Researcher: The target is an SRPBCC domain-containing protein from Actinomycetes.

Target sequence: MARIDVVTREIPSDPAAVHAAFTDPTALEVWLPPEGMTGRVTEYDLRPGGRCRMVLKYVDARQSPGKSTADEDVSVSRFIEIVPDHRVVQDIDFESDDPAFSGTMRLTWQVDPLNGGHASVVEMRAEHVPYGIDQSDHLAGMSSSLANLADHLAEHRSTTQS

Starting minibinder: MRRSLREYLDSIDPDDLDFDNDSIEAAIAWLAFFMTLFPPSPGGGSDSDYYARRYREFREAYERRMRRR

Backbone model:
């Protein structure tokens, strides 16, 4: 069987809220980057064939004169399929001369309702992962990312603090 | 003290014995996932292969530690 990296998590947010967190560029800029960084989505065309381009901004980049573009990391992906409140499929190109880190990976975010639509089961699935990325490492990182998504949703969609 | 992510990663010696196994495992997992979002690309910032190279370095250091204990 071809390699498929799959993780799932139950998140106590409705499917629309979950889907918005990984399709709204404002949400992606907040929860996806590591602490100490922010994202800036510079292209976002949420439709089949559309592109998403995000630049990571280092907090210290403004305080490091003479390093204008050297500190920027860029992500470019293409949307393949979008089903509202349910699924987003993207292709991500790895453009390296090293074959262990090259090719086109397909990433799927899928959301299904749980508890009558008051919660969700979220699946993150990656196909054609470059073989230089160990599967167990990638699965652990994917799971951590889903945990971060869950934390973000709790902070922004919490019903009350008490 | 604020640093860029690359400056922070450059400051970590994955062979440092004070850098515990759980921390290196977390770094490896994060780098593996981060590369799927910010993959090597000639159109990106400088040294687009940086994260793949650091991933390999951390992974190799981890395997050396596992051979020791």
């Amino acid at each position: 069987m071809a390699r498929i990296d799959v993780v799932t998590r139950e998140i106590p947010s409705d499917p629309a809220a979950v889907h918005a967190a990984f399709t709204d560029p404002t949400a992606l800029e907040v929860w996806l980057p590591p602490e100490g960084m922010t994202g800036r989505v510079t292209e976002y065309d949420l439709r089949p064939g559309g592109r998403c381009r995000m630049v990571l901004k280092y907090v210290d980049a403004r305080q490091s004169p003479g390093k204008s573009t050297a500190d920027e990391d860029v992500s470019v992906s293409r949307f393949i399929e979008i089903v509202p409140d349910h699924r987003v499929v993207q292709d991500i190109d790895f453009e390296s001369d090293d074959p262990a880190f090259s090719g086109t990976m397909r990433l799927t975010w899928q959301v299904d309702p749980l508890n009558g639509g008051h919660a969700s089961v979220v699946e993150m699935r990656a196909e054609h992962v470059p073989y230089g990325i160990d599967q167990s490492d990638h699965l652990a990182g994917m799971s951590s990312s889903l945990a971060n998504l869950a934390d973000h949703l709790a902070e922004h969609r919490s019903t009350t603090q008490s | 003290m604020r640093r860029s992510l690359r400056e922070y990663l450059d400051s970590i010696d994955p062979d440092d014995l004070d850098f515990d196994n759980d921390s290196i495992e977390a770094a490896i997992a994060w780098l593996a996932f981060f590369m799927t979002l910010f993959p090597p690309s000639p159109g990106g910032g400088s040294d687009s292969d940086y994260y793949a190279r650091r991933y390999r370095e951390f992974r190799e250091a981890y395997e050396r530690r596992m051979r020791r204990r």

Modeller: Every structure and outcome here is a computed prediction, not an assay measurement.

Researcher: The first design changes binder Ile28 to Glu and Pro42 to Thr. The original residues touch target Asp137 and Glu95, respectively. Will the binder engage more strongly?

Modeller: No, less strongly, by prediction, and its placement becomes uncertain. Glu28 may repel Asp137, though losing the proline could also matter.

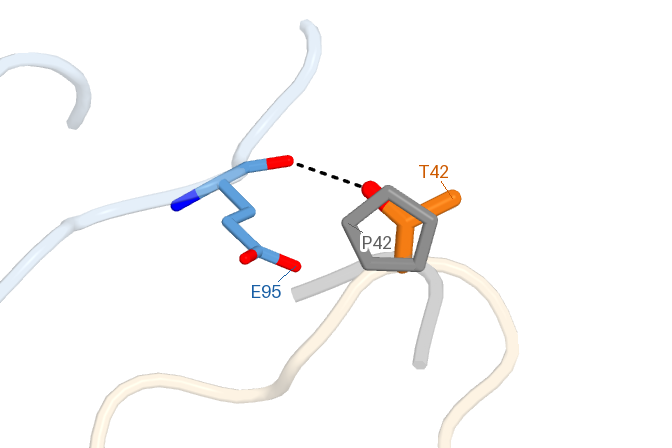
Pro42 to Thr near target Glu95, with the old side chain gray, the new one orange and target residues blue. The close-ups each come from a single predicted structure, whose polar contacts are dashed; the discussion ignores those that don't recur across predictions.

Researcher: Take Phe34 to Leu, Thr36 to Ala and Ala52 to Phe. Phe34 meets target Leu56, Thr36 meets target Phe94, Met105 and His138, and Ala52 meets target Phe101. True or false: binding weakens.

Modeller: True, it is predicted to weaken, and the binder shifts. Phe52 gains target Phe94 and Ser96, but Leu34 only grazes Leu56 and Ala36 keeps just His138. The lost packing may outweigh the gain.

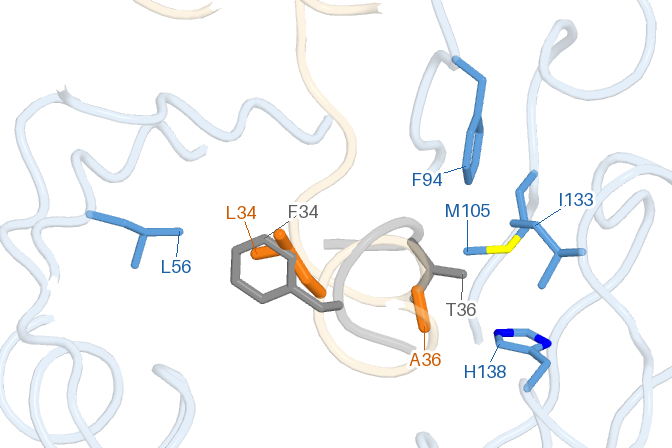
Thr36 to Ala and Phe34 to Leu, with target Leu56, Phe94, Met105, Ile133 and His138.

Researcher: Does Thr36 to Ser alone, beside those same target residues, strengthen the hold?

Modeller: No, predicted binding gets weaker. Ser36 hydrogen-bonds to target His138 but loses Phe94 and Met105, so threonine's methyl seems useful in this setting.

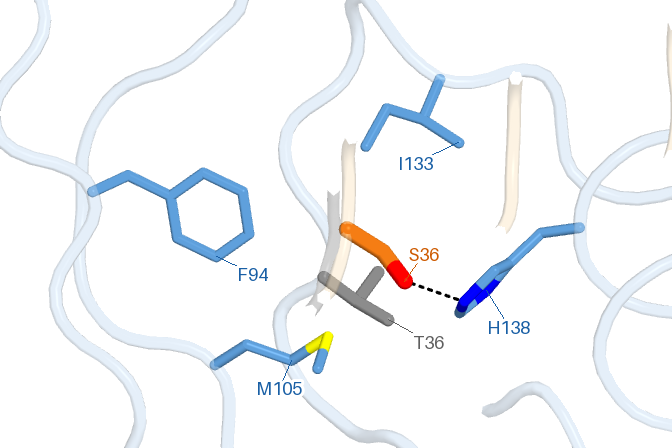
Thr36 to Ser, with target Phe94, Met105, Ile133 and His138.

Researcher: Binder Leu5 touches target Met37, and Phe33 lies against target Met124, Gly141, Met142 and Ser145. Do Leu5 to Ile and Phe33 to Tyr tighten or loosen the complex?

Modeller: Neither; the modelled complex is about as tight, so the starting design stays. Ile5 adds target Tyr58. Tyr33 hydrogen-bonds to Ser145 but loses both methionines, perhaps an even trade.

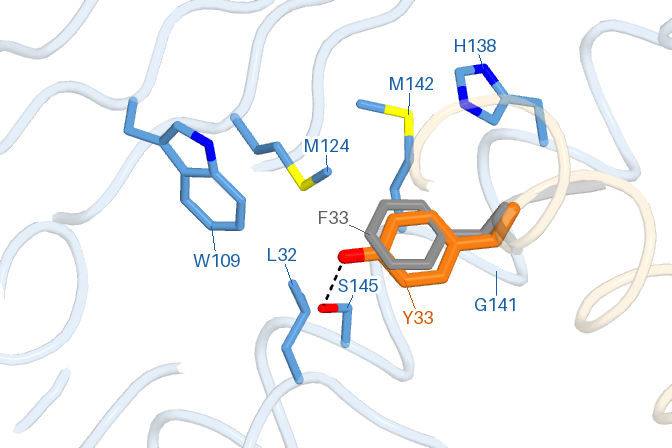
Phe33 to Tyr, with target residues including Met124, Gly141, Met142 and Ser145.

Researcher: Pair Phe33 to Tyr with Arg59 to His instead. Arg59 forms a salt bridge with target Asp137. Will engagement be stronger?

Modeller: No, it is expected to be weaker. Tyr33 again bonds to target Ser145, while His59 hardly reaches Asp134 or Asp137. Replacing a long, positive side chain beside these acids is the likelier cost.

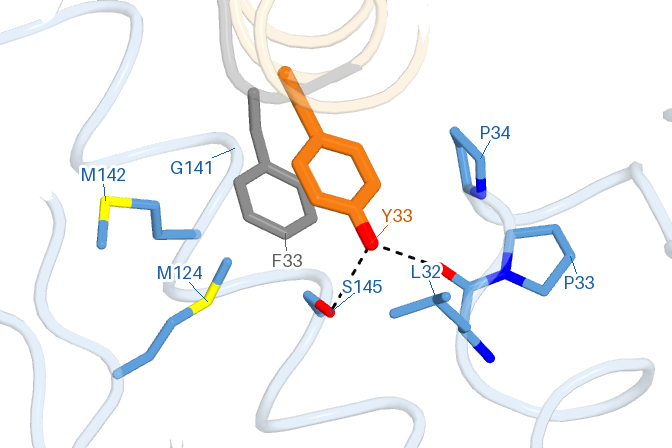
Phe33 to Tyr, with target residues including Pro34, Met124 and Ser145.

Researcher: Binder Pro39 rests against target Ile92, Asp93 and Phe94. True or false: Pro39 to Leu weakens binding.

Modeller: True, predicted binding is far weaker, with no reliable placement. Leucine is also hydrophobic, so proline's compact ring and its restraint on the loop probably matter.

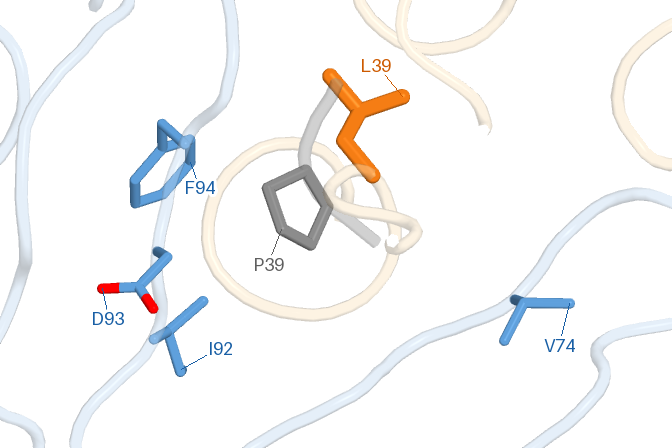
Pro39 to Leu, with target Val74, Ile92, Asp93 and Phe94.

Researcher: Consider Ile28 to Leu, Pro40 to Glu and Ser46 to Lys. Ile28 touches target Asp137. Pro40 touches target Phe94 and Ser96 and bonds backbone to backbone with Glu95. Ser46 hydrogen-bonds to target Ala70's backbone. Is the hold strengthened?

Modeller: No, computed binding weakens. Leu28 keeps its contact, but Lys46 finds no stable partner and Glu40 sits near target Glu95. Charge repulsion and lost hydrogen bonds could both contribute.

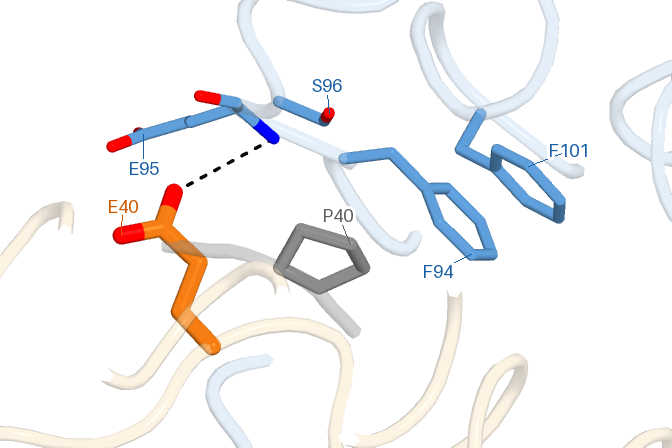
Pro40 to Glu, with target Phe94, Glu95, Ser96 and Phe101.

Researcher: Binder Leu37 touches target Leu32 and makes a backbone hydrogen bond to Ser75. Does Leu37 to Val, with Pro40 to Ala beside target Phe94, tighten or loosen the complex?

Modeller: It loosens the modelled complex, leaving the binding arrangement in doubt. Valine is shorter and less suited to helices, and alanine frees the loop; either might be responsible.

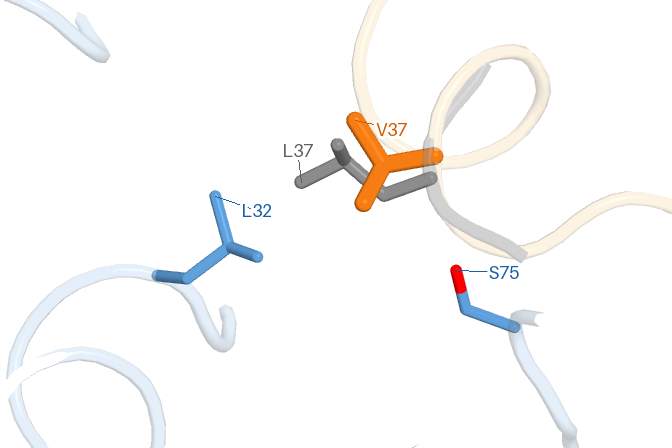
Leu37 to Val, with target Leu32 and Ser75.

Researcher: Binder Ile28 and Ala29 face target Asp137 and Ala140. Will Ile28 to Tyr and Ala29 to Leu give stronger engagement?

Modeller: No, weaker in the prediction, and no dependable arrangement emerges. The larger side chains may crowd the target's helix.

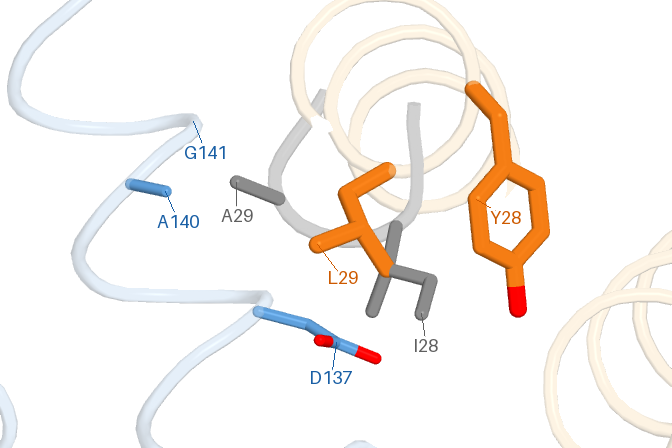
Ala29 to Leu and Ile28 to Tyr, with target Asp137, Ala140 and Gly141.

Researcher: Ser48, in the binder's third helix, has no lasting target contact. True or false: Ser48 to Met weakens binding.

Modeller: False, predicted binding strengthens, and this becomes the running best. Met48 reaches target Phe94, Ser96 and Phe101. Its flexible, nonpolar chain plausibly covers that aromatic patch better than serine can, although contacts elsewhere also rearrange.

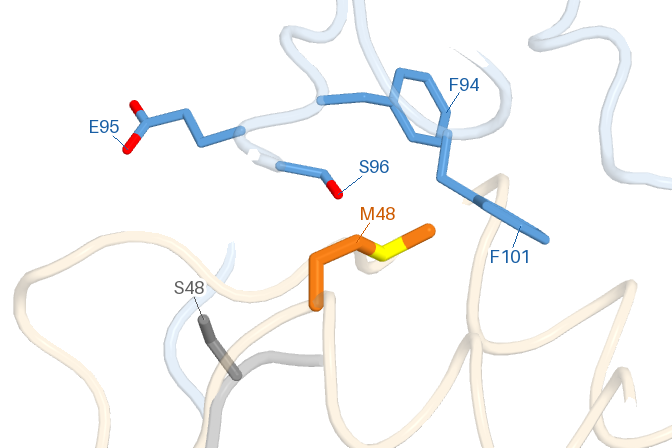
Ser48 to Met, with target Phe94, Glu95, Ser96 and Phe101.

Researcher: On that background, take Arg3 to Gln and Ile28 to Leu. Arg3 forms a salt bridge with target Asp60 but lies near target Arg62, and Ile28 touches target Asp137. Does the hold strengthen?

Modeller: Yes, computed binding strengthens, and both carry forward. Gln3 only brushes target Tyr58, while Leu28 retains Asp137. Relieving repulsion from Arg62 may help, as may leucine's preference for helices.

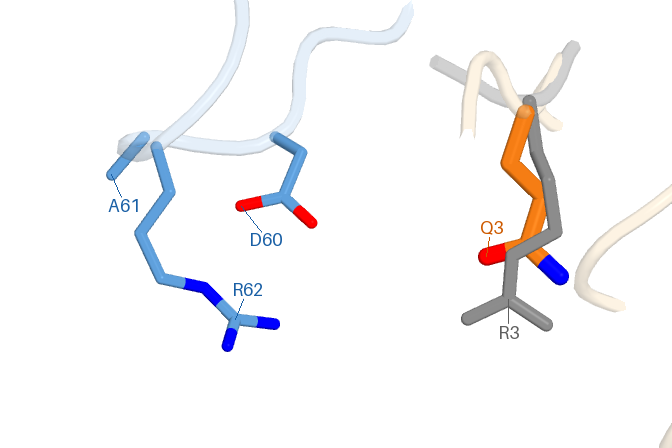
Arg3 to Gln, with target Asp60, Ala61 and Arg62.

Researcher: Now Gln3 to Arg, Met35 to Leu and Ser41 to Gln. Gln3 brushes target Tyr58, Met35 touches target Phe101, and Ser41 shares a backbone hydrogen bond with target Val74. Tighter or looser?

Modeller: Looser than the running best, in the model. Arg3 makes a backbone bond to target Gln63, but Leu35 only skims Phe101 and Gln41 loses the Val74 bond. Those losses may explain it.

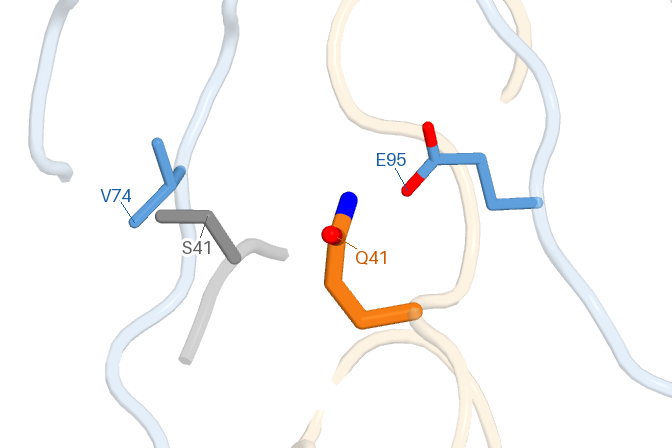
Ser41 to Gln, with the old binder overlaid on the new pose, beside target Val74 and Glu95.

Researcher: Take Leu5 to Ile, Leu28 to Asp and Leu37 to Ile. Leu5 touches target Met37 and Tyr58, Leu28 touches target Asp137, and Leu37 now touches target Leu107 and Met124. Will the binder engage more strongly?

Modeller: No, far less strongly by prediction, with its position unresolved. Asp28 could repel Asp137, echoing Glu28, and the isoleucines might fit their helices poorly. The causes cannot be separated.

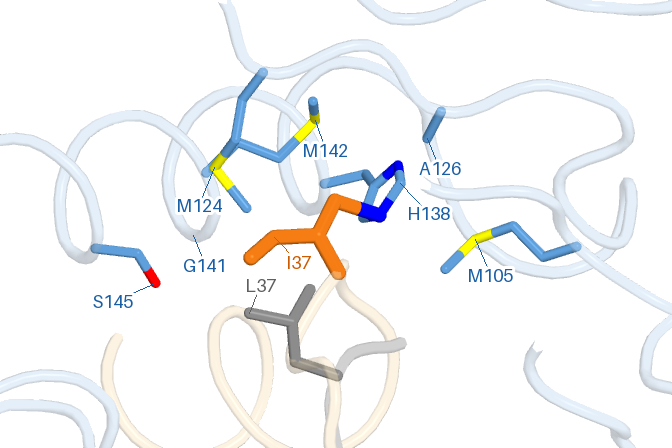
Leu37 to Ile, with target residues including Met105, Met124 and Met142.

Researcher: Binder Gly44 makes only glancing contact with target Glu72 and Val74. True or false: Gly44 to Ser weakens binding.

Modeller: False; predicted binding hardly shifts, and glycine stays. Ser44 touches target Asp73 and hydrogen-bonds to Val74's backbone, perhaps merely replacing bonds to water.

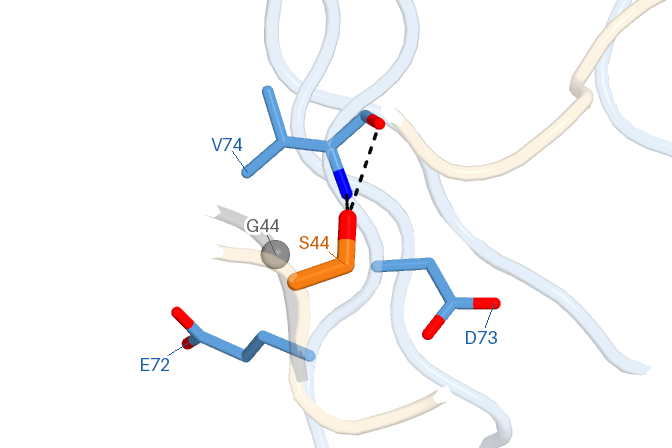
Gly44 to Ser, with target Glu72, Asp73 and Val74.

Researcher: Consider Ser4 to Thr, Thr36 to Ser and Asp47 to Leu. Ser4 touches target Asp71. Thr36 now touches target Met105 and Ile133 and hydrogen-bonds to His138. Asp47 has no consistent partner. Does the hold strengthen?

Modeller: Yes, in the prediction, and all three join the running best. Thr4 keeps Asp71, Ser36 keeps only His138, and Leu47 grazes target Asp73. Removing a negative charge near that acid may help. Ser36 was unfavorable alone earlier, so its companions or the changed background may be responsible.

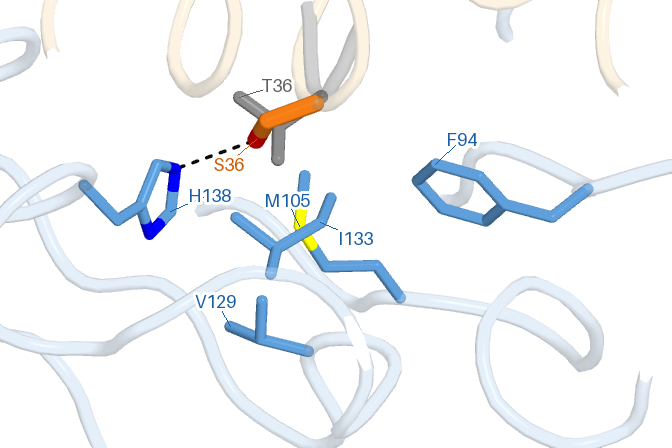
Thr36 to Ser, with target Phe94, Met105, Val129, Ile133 and His138.

Researcher: Binder Leu5 touches target Met37 and Tyr58, and Met35 now touches target Ile133. Do Leu5 to Ile and Met35 to Leu tighten or loosen the complex?

Modeller: They loosen the modelled complex greatly, and the binder shifts. Ile5 merely brushes target Glu35, Leu35 skims Phe94, Phe101 and Ile133, and binder Gln3, Thr4 and Tyr8 lose their contacts. Ile5 appeared tolerable earlier, whereas Leu35 fits loosely both times, suggesting methionine's reach matters, though neither substitution is isolated.

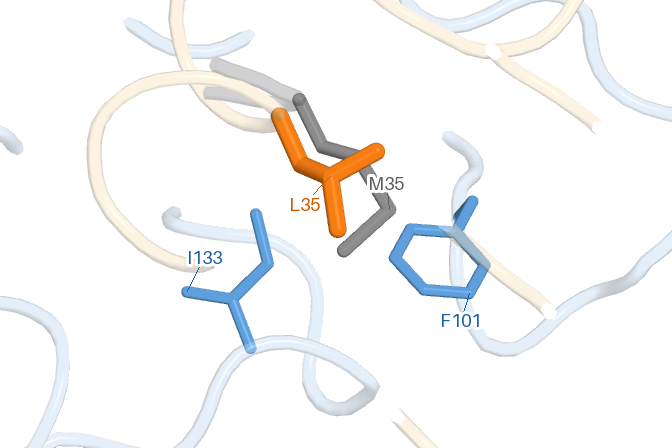
Met35 to Leu, with target Phe101 and Ile133.

Researcher: Which design is best overall?

Modeller: The one combining Arg3 to Gln, Ser4 to Thr, Ile28 to Leu, Thr36 to Ser, Asp47 to Leu and Ser48 to Met. It is predicted to bind far better than the start, with a confidently modelled interface.

Its sequence: MRQTLREYLDSIDPDDLDFDNDSIEAALAWLAFFMSLFPPSPGGGSLMDYYARRYREFREAYERRMRRR

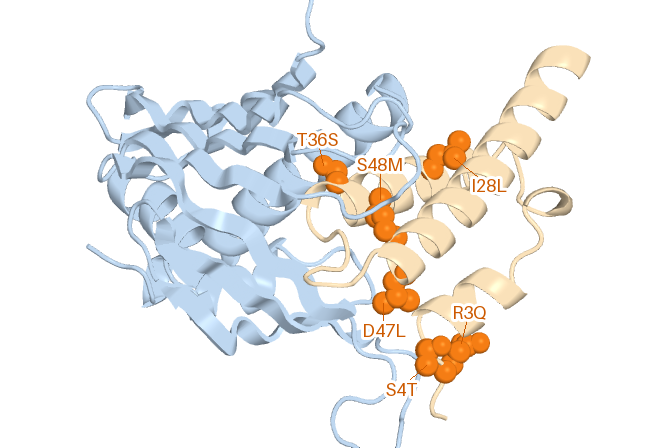
The final complex, with the target pale blue, the binder pale orange and the substituted side chains as orange spheres.

Researcher: What does this target want from a binder?

Modeller: The predictions favor a hydrophobic core of binder Phe33, Phe34, Met35, Leu37 and Phe38, with Leu5 against target Met37 and Tyr58. The clearest single-substitution evidence supports rigid Pro39 and long, nonpolar Met48, both beside target Phe94. Binder position 36 suits a small hydroxyl side chain facing target His138.

Around that core, they favor binder Arg6, Arg56 and Arg59 pairing with target aspartates, neutral residues at 3 and 47, and a loop that keeps its backbone hydrogen bonds. They suggest avoiding acids at binder positions 28 and 40, extra bulk at 28 and 29, and valine or isoleucine at 37, though these lessons come from combined substitutions. An added hydrogen bond alone does not ensure better predicted binding.